# An antibody Fv against a prepilin-type processing-associated H-X9-DG protein

The surface this antibody covers is built around short strands bearing isoleucine, valine, proline and tyrosine side chains. Loops and helical segments border them, adding some positive charges and a stretch rich in proline and alanine near the N terminus. It belongs to a prepilin-type processing-associated H-X9-DG protein from Nitrobacteraceae.

Target sequence: MSALMTKPVAAPTAIAVSEHLDRLELTMEGQRLELSAGRLRAACKCAHCLRARIDGVFPAQFDGIAITTVAPIGGYAVNIGFSDGHVRGIYPWAYLLQLSAA

Starting Fv: VH: QVQLVESGGGVVRPGRSLRLSCAASGFTSDEYVDNWVRQAPGKGLEWVAYIIPSLGITYYRDSVKGRFTISRDDSKNTLYLQMNSLRTEDTAVYYCAREEFDFDGTRPYNNGMDVWGLGTTVTVSS VL: DIVMTQSPLSLSVTPGEPASISCRSSQSLGNQFISASLDWYLQKPGHSPQLLIYLGSKRASGVPDRFSGSGSGTEYTLKISRVEAEDVGVYYCMQQFEPLYTFGQGTKLEIK

The two are predicted to dock like this:
């Protein structure tokens, strides 16, 4: 279903959080990418966020959200934590590319 | 209390198919990576494939891509490896292994393959 | 694919003495934000593999503190400070830096 299942994507050669903690900055496959913290938070696919979408209580947007942690998950993804206390988000490299193209 | 149990191994001729099963029990996390790892007789470990069900992700080693399919049946808590077009070099003990995410509080991070089954033997011979 | 090369391939150790096993990768297993994406596994005779070390240096649950992992970039080391009889088996490194995992060829540890 998701494009994430069709291509392995190499890990970023650089990853950082912007000075104001409101963007993730990446270098992936030689290309510089930025994703806002709000975009990333709204795109979380963890089980808790899936449940909230099913229950109709998932927010349409996340104002003033900041990135608080970034940690690797195996060779395929990164965990991102946010200022609202949400720390369960797992973002495969392919998913980050997909989000940056939209 | 956590356990992985493989089954479905056997002796088959080249070109035939087998489906391996790995039944999981005792796990409480809904975030994990399920792997198949094989070991040919007298040889080292070789990673075959994994699936990350929560993310909808599968990866395969190149030598099995297109021939093997990893999948899960969540209602049976069972991991599968469908092996088609089997070759003699696929002869091995096949282990299932789970990478559990460590939840420090609620935070996931990778633990490596911290739970392994006992293995099931596949022999491909003419 | 990242090639993992272990040395030595075989090691004979007197009980109570230290042991050291090296693992070299064909490319770095980390960068400025992802470091030490390397695991160590032990397969005791007649048993399934078991995880010893993950993320280069973190001990898995229940693993004695005589086991330690270190390294960065392309060079990684597993050390056993005092080898015991139960440590006999084959040791494998494995990289998780890329989506397609690869193992080293293994190091057999025996007791003299």
């Amino acid at each position: 279903m998701s494009a994430l299942m069709t291509k392995p994507v190499a890990a970023p050669t650089a990853i950082a959080v912007s000075e104001h903690l409101d963007r993730l900055e990446l270098t992936m496959e030689g290309q510089r990418l930025e994703l806002s913290a709000g975009r990333l938070r709204a795109a979380c696919k963890c089980a808790h966020c899936l449940r909230a979408r099913i229950d109709g209580v998932f927010p349409a947007q996340f104002d003033g959200i900041a990135i608080t942690t970034v940690a690797p998950i195996g060779g395929y993804a990164v965990n991102i934590g946010f200022s609202d206390g949400h720390v369960r988000g797992i973002y495969p490299w392919a998913y980050l590319l997909q989000l940056s193209a939209a | 209390q956590v356990q992985l149990v493989e089954s479905g191994g056997g002796v088959v001729r080249p070109g035939r198919s087998l489906r391996l099963s790995c039944a999981a029990s005792g796990f409480t996390s809904d975030e994990y990576v399920d792997n198949w790892v094989r070991q040919a007789p007298g040889k080292g470990l070789e990673w075959v494939a994994y699936i990350i069900p929560s993310l909808g992700i599968t990866y395969y080693r190149d030598s099995v891509k297109g021939r093997f399919t990893i999948s899960r049946d969540d209602s049976k808590n069972t991991l599968y490896l469908q092996m088609n077009s089997l070759r003699t070099e696929d002869t091995a003990v096949y282990y299932c292994a789970r990478e559990e995410f460590d939840f420090d509080g609620t935070r996931p991070y990778n633990n490596g393959m911290d739970v392994w089954g006992l293995g099931t033997t596949v022999t491909v011979s003419s | 694919d990242i090639v993992m090369t272990q040395s030595p391939l075989s090691l004979s150790v007197t009980p109570g003495e230290p042991a050291s096993i090296s693992c070299r990768s064909s490319q770095s297993l980390g960068n400025q934000f992802i470091s030490a994406s390397l695991d160590w596994y032990l397969q005791k005779p007649g048993h399934s593999p078991q995880l010893l070390i993950y993320l280069g240096s973190k001990r898995a649950s229940g693993v004695p503190d005589r086991f330690s992992g270190s390294g960065s970039g392309t060079e990684y080391t597993l050390k056993i400070s005092r080898v015991e009889a139960e440590d006999v088996g084959v040791y494998y490194c494995m990289q998780q830096f890329e989506p397609l995992y690869t193992f080293g060829q293994g190091t057999k540890l025996e007791i003299k």

The structures and effects on binding described here are a computational model's plausible estimates, not measurements. Heavy- and light-chain residues carry the prefixes H: and L:, and target residues have none. Numbering runs sequentially along each chain rather than following an antibody scheme.

At the start, CDR-H2 lies over Y76, I90 and P92, and CDR-H3 over I73, N79, R88 and I90. CDR-L1 reaches the segment from P12 to I15, along with P72 and W93. Each design is made from the running best, initially the starting Fv, and compared with it.

## 1. L:F97->S

In CDR-L3, L:F97 only grazes A11 and G75. Replacing it with serine is predicted to be tolerated, with no gain to carry forward. Serine brushes the same residues just as lightly, which suggests that the aromatic ring contributes little to the interface.

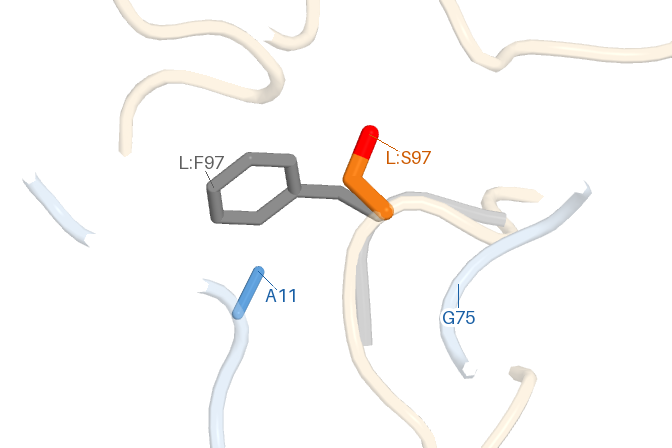
L:F97->S beside A11 and G75, with the old side chain in gray, the new one in orange and target residues in blue. Here and below, any dashes link polar atoms that lie close in one sampled model; a bond that most other predictions lack is treated as absent in the text.

## 2. H:N110->V

H:N110 in CDR-H3 rests against I73, and this design exchanges its amide for the branched hydrocarbon of valine. Predicted binding is about the same, so asparagine stays. Valine keeps the I73 contact, while L:F33 trades A14 for V70, A71 and P72. A small side chain of either polarity seems able to serve here.

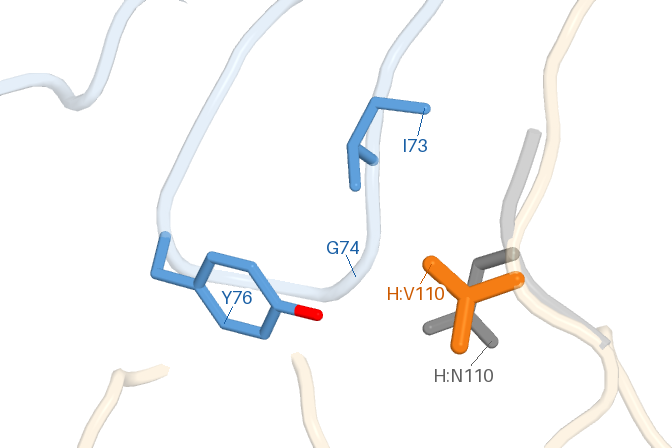
H:N110->V with I73, G74 and Y76.

## 3. H:G56->R

Arginine replaces H:G56, a CDR-H2 glycine that scarcely reaches M5. The design is expected to bind about as well as the running best and is not kept. Arginine extends to M1, and L:F33 exchanges A14 for V70 and P72. Chain ends are often mobile, so touching M1 may be worth little.

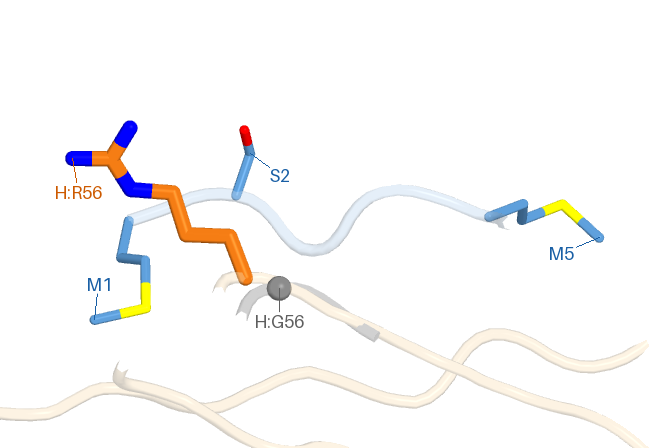
H:G56->R near M1, S2 and M5.

## 4. L:I34->F

L:I34 in CDR-L1 sits against P72 and W93. Enlarging it to phenylalanine leaves predicted binding essentially unchanged, and the running best stands. The ring keeps both neighbors and adds I15, while H:L55 loses I90. There appears to be room for a larger residue, but no net reward for filling it.

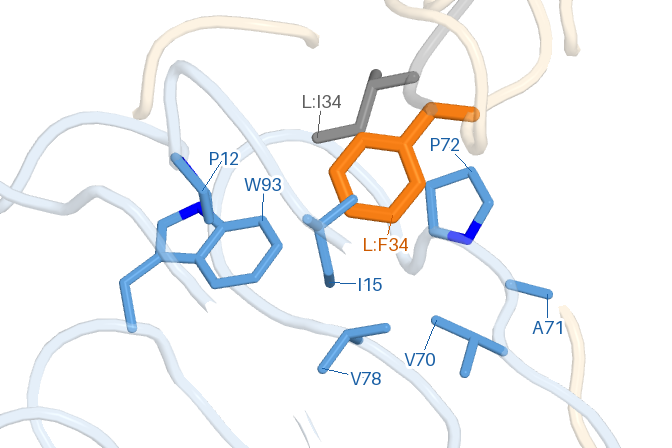
L:I34->F among target residues including I15, P72 and W93.

## 5. H:L55->R and H:F101->M

This design puts arginine in place of H:L55, which contacts I90 and P92 from CDR-H2, and methionine in place of H:F101, which contacts I73 and I90 from CDR-H3. Together the mutations are predicted to weaken binding, and both are dropped. The variant cannot be placed reliably on the target, so its contacts are unknown. A charge on a nonpolar patch or the loss of a flat ring could each be costly, but their effects cannot be separated.

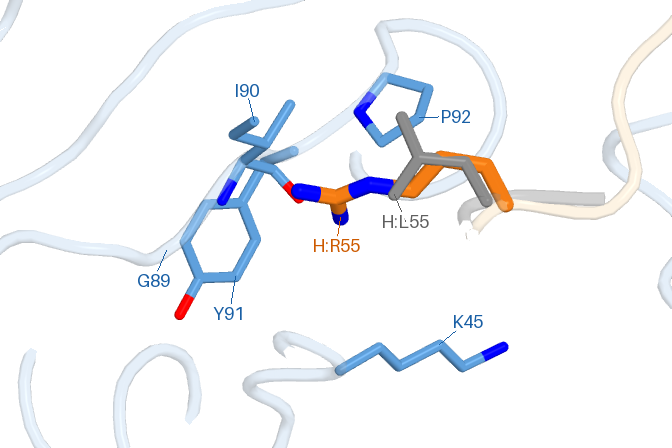
H:L55->R, with the variant laid onto the earlier design's pose, near K45, I90 and P92.

## 6. L:N31->D

L:N31 in CDR-L1, which hydrogen-bonds to the backbone of P12, becomes aspartate. The result is expected to be a weaker binder and is set aside. Its modelled position is too uncertain to show new contacts. One possible reason for the decline is that asparagine can donate a hydrogen bond to a backbone carbonyl, whereas the similarly shaped aspartate cannot.

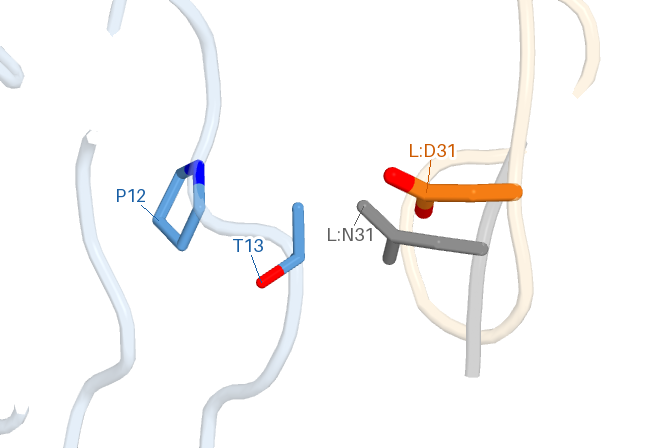
L:N31->D beside P12 and T13.

## 7. L:I34->W

Tryptophan takes the place of L:I34, the CDR-L1 neighbor of P72 and W93. The mutation is predicted to be neutral, and isoleucine remains. The indole retains both contacts and also reaches A11. As with phenylalanine, extra aromatic surface seems to fit without helping.

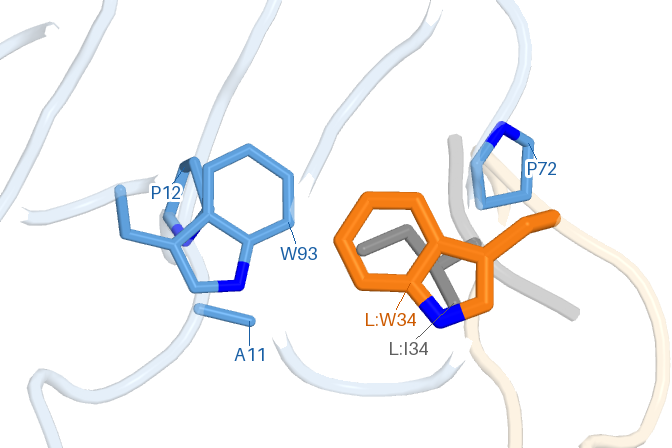
L:I34->W with A11, P12, P72 and W93.

## 8. H:L55->F

H:L55, lying against I90 and P92 in CDR-H2, changes to phenylalanine. This design is predicted to bind far more tightly and becomes the running best.

The ring contacts K45, P92 and Y95. Elsewhere, H:I52 gains P92, H:F101 gains Y76, L:F33 trades A14 for V70, and L:I34 loses P72. Proline rings, tyrosine rings and the hydrocarbon stem of lysine are all good partners for an aromatic group, so phenylalanine probably fills this site more completely than leucine does.

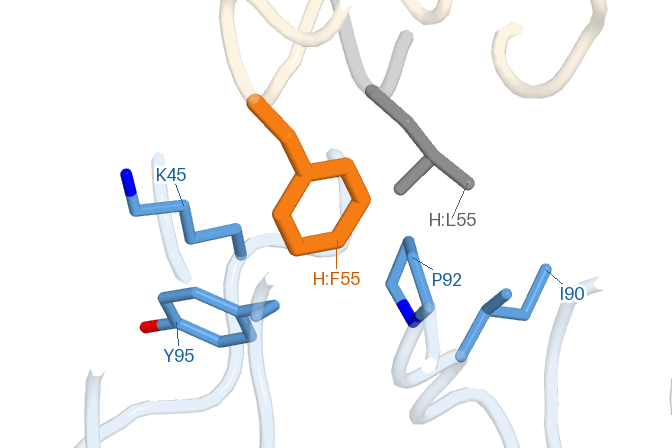
H:L55->F among K45, I90, P92 and Y95.

## 9. H:F55->L and H:R107->S

H:F55, in contact with K45, P92 and Y95, returns to leucine, while H:R107, which touches A71 from CDR-H3, becomes serine. The pair is predicted to be severely damaging, and neither mutation is kept.

Leucine reaches K45, I90 and P92 but not Y95, and serine makes no lasting contact. Among other shifts, H:I52 loses P92 and H:F101 loses Y76, although L:P99 and L:Y101 pick up Y76. Design 8 suggests that removing the ring explains much of the decline, but the share due to serine is unknown.

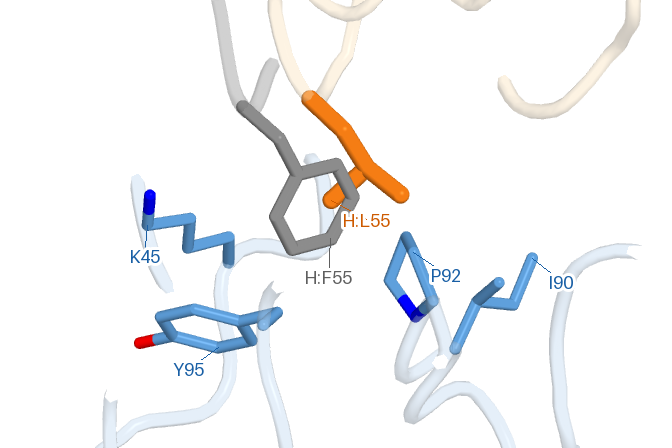
H:F55->L with K45, I90, P92 and Y95.

## 10. H:Y59->R

H:Y59 in CDR-H2 leans on P8. With arginine in its place, the Fv is predicted to bind more weakly, so tyrosine stays.

Arginine keeps P8 and hydrogen-bonds to the backbone of K7. H:D30 also gains a salt bridge with R88 and H:R107 a hydrogen bond to N79, while H:I52 loses P92 and L:F33 loses A71. Polar groups must shed water before they pair, so the new bonds may not repay the loss of tyrosine's ring and of packing elsewhere.

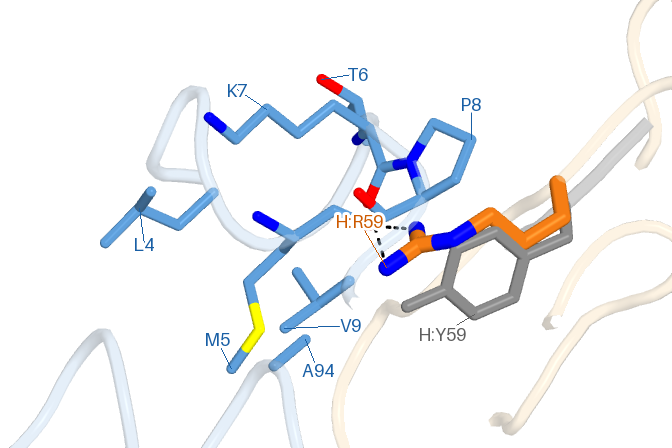
H:Y59->R alongside the target segment from L4 to V9, and A94.

## 11. L:I34->L

In the running best, L:I34 contacts only W93, and here it becomes its isomer leucine. The mutation is predicted to weaken binding and is discarded. Leucine touches both P72 and W93, so the contacts do not explain the result. Size is an unlikely cause, since larger residues are tolerated in designs 4 and 7, albeit in the starting background.

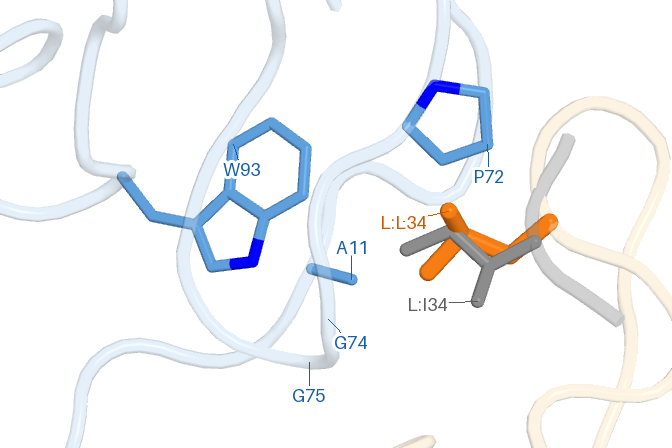
L:I34->L near A11, P72, G74, G75 and W93.

## 12. H:P108->V and L:Y101->P

Valine replaces H:P108, which meets N79 and I90 from CDR-H3, and proline replaces L:Y101, which just skims Y76 from CDR-L3. The combination is expected to be a stronger binder, and both mutations enter the running best.

Valine contacts I73, N79, R88 and I90, and its backbone hydrogen-bonds to N79. The new proline has no persistent target contact. H:E99 gains a hydrogen bond to Y76 and H:Y59 spreads onto T6 and K7, while H:I52 loses P92. Unlike proline, valine has a backbone NH to donate, which may help, but neither mutation is tested alone and the credit belongs to the pair.

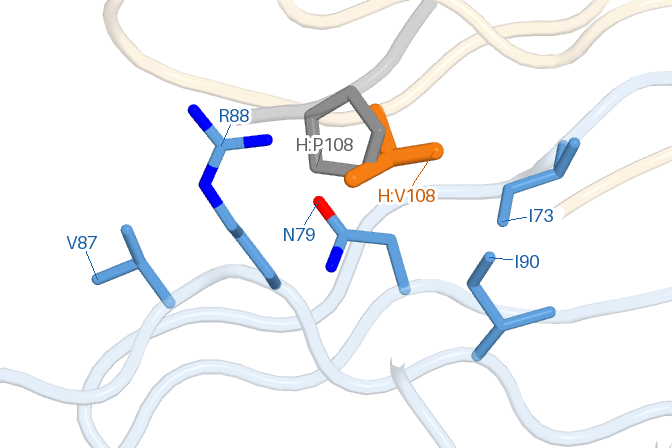
H:P108->V among I73, N79, V87, R88 and I90.

## 13. H:Y59->F

H:Y59 now lies along T6, K7 and P8, and mutation to phenylalanine removes only its hydroxyl. This is predicted to be damaging, and tyrosine is retained. Phenylalanine holds P8 alone, though H:N110 gains a hydrogen bond to Y76. Taken with design 10, the result suggests that this position needs a ring and a polar tip together.

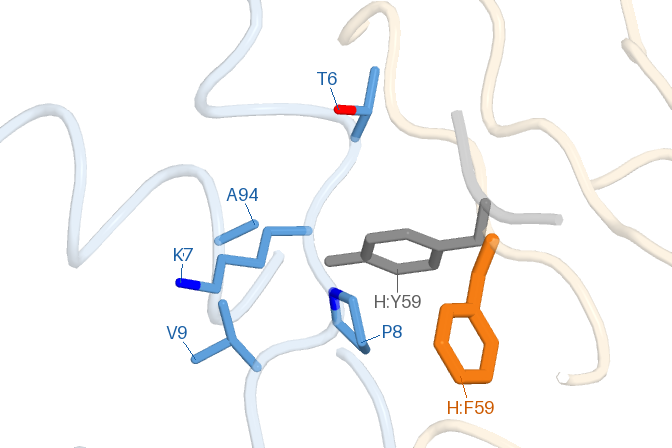
H:Y59->F beside T6, K7, P8, V9 and A94.

## 14. L:Q96->N

L:Q96 in CDR-L3 makes only glancing contact with G75 and Y76 in the running best. Shortening it to asparagine is predicted to strengthen binding, and the mutation is carried forward. Asparagine rests against Y76 and hydrogen-bonds to it, while H:Y50 gains contact with Y76 and L:I34 with W93. The shorter side chain probably holds the same amide group at a better distance from the tyrosine.

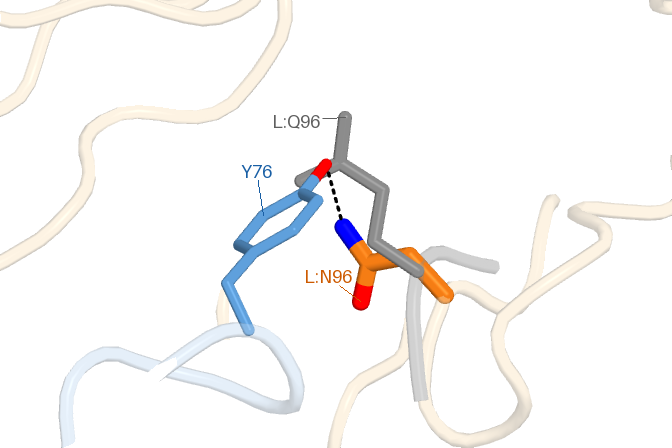
L:Q96->N next to Y76.

## 15. H:D30->Y

H:D30 in CDR-H1, which touches A47, becomes tyrosine. No appreciable change in binding is predicted, so aspartate stays. Tyrosine likewise contacts only A47, suggesting that neither the negative charge nor the small size matters much in this background.

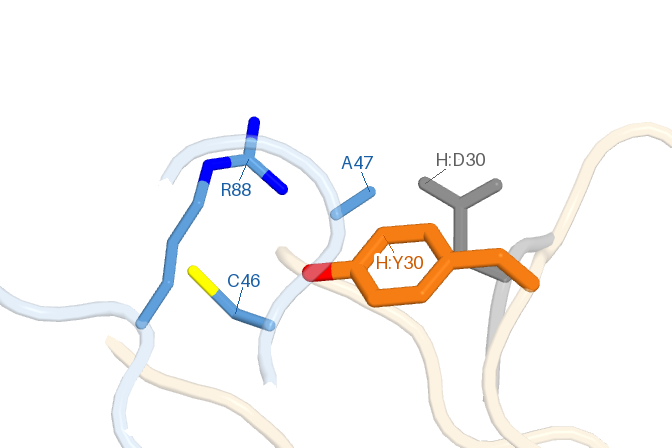
H:D30->Y with C46, A47 and R88.

## 16. H:R107->L

Leucine replaces H:R107 in CDR-H3, which now hydrogen-bonds to the backbone of P72. The design is predicted to bind more weakly and is not adopted. Leucine settles against A71, but its side chain cannot form a hydrogen bond. The nonpolar contact appears to be a poor substitute for arginine's long reach to the backbone.

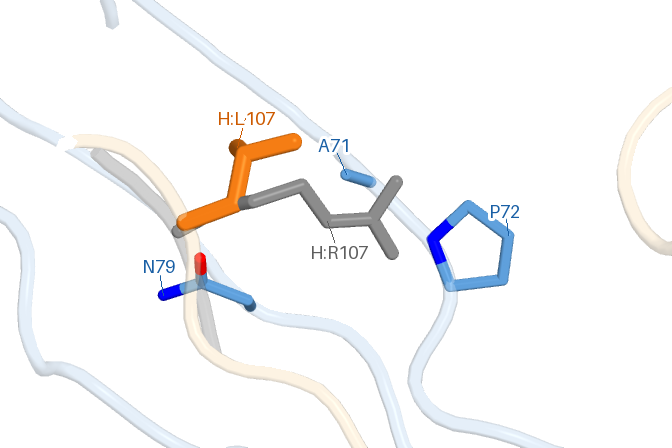
H:R107->L near A71, P72 and N79.

## 17. H:V108->N

H:V108 in CDR-H3 nestles among I73, N79, R88 and I90, with a backbone hydrogen bond to N79. Changing it to asparagine is predicted to weaken binding greatly, so valine is kept.

Asparagine has no stable contact with the target, and the interface shifts around it. H:F103 moves from V87 to I90, H:I52 replaces H:Y50 against Y76, H:I57 loses A94 and H:E31 gains C46. An amide is probably costly to bury between isoleucines, in a region that nonpolar valine and proline can both contact.

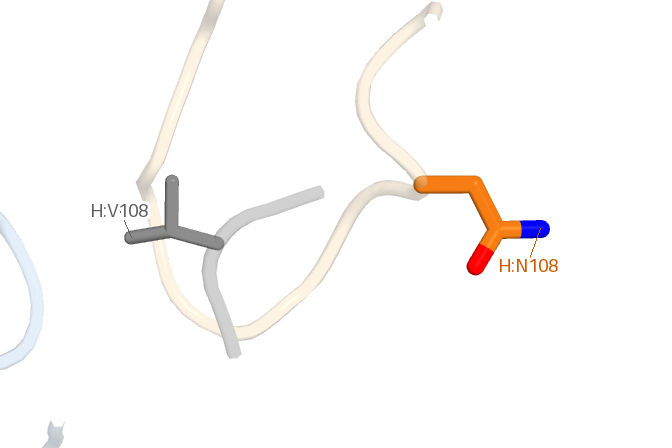
H:V108->N, with the old binder laid onto the new pose and no target residue near enough to be drawn.

## The best design

Design 14 is the best of the series and is predicted to bind far more tightly than the starting Fv, with a confidently modelled interface. It carries H:L55->F, H:P108->V, L:Q96->N and L:Y101->P.

Final Fv: VH: QVQLVESGGGVVRPGRSLRLSCAASGFTSDEYVDNWVRQAPGKGLEWVAYIIPSFGITYYRDSVKGRFTISRDDSKNTLYLQMNSLRTEDTAVYYCAREEFDFDGTRVYNNGMDVWGLGTTVTVSS VL: DIVMTQSPLSLSVTPGEPASISCRSSQSLGNQFISASLDWYLQKPGHSPQLLIYLGSKRASGVPDRFSGSGSGTEYTLKISRVEAEDVGVYYCMQNFEPLPTFGQGTKLEIK

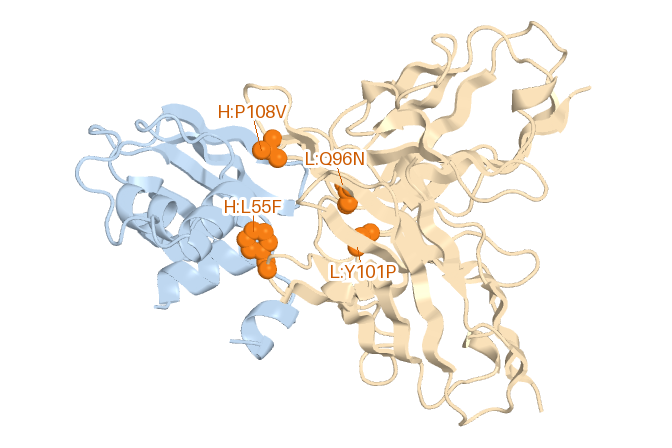
The whole final complex, with the target in pale blue, the binder in pale orange and the side chains that differ from the start as orange spheres.

## What this target wants from a binder

The predictions favor well-fitted nonpolar side chains around I90. At H:55 they favor phenylalanine, which spans K45, I90, P92 and Y95 in the final model. At H:108 they favor valine, set between I73 and I90 with its backbone bonded to N79, although its advantage over proline is seen only alongside L:P101. H:F101 covers I73, Y76 and I90, and L:F33 covers a patch around I15 and P72, but neither is mutated alone.

The favored polar residues are those that reach a specific partner. Asparagine at L:96 joins H:E99 in hydrogen-bonding to Y76. Tyrosine at H:59, arginine at H:107 and asparagine at L:31 bond to the target backbone at K7, P72 and P12, respectively.

The predictions argue most strongly against giving up the ring at H:55 or placing a polar amide at H:108. They also disfavor arginine or phenylalanine at H:59, aspartate at L:31, leucine at H:107 or L:34, and the pairing of H:R55 with H:M101. The substitutions tried at H:30, H:56, H:110 and L:97, like aromatic residues at L:34, leave predicted binding about the same, even where they reach more of the target.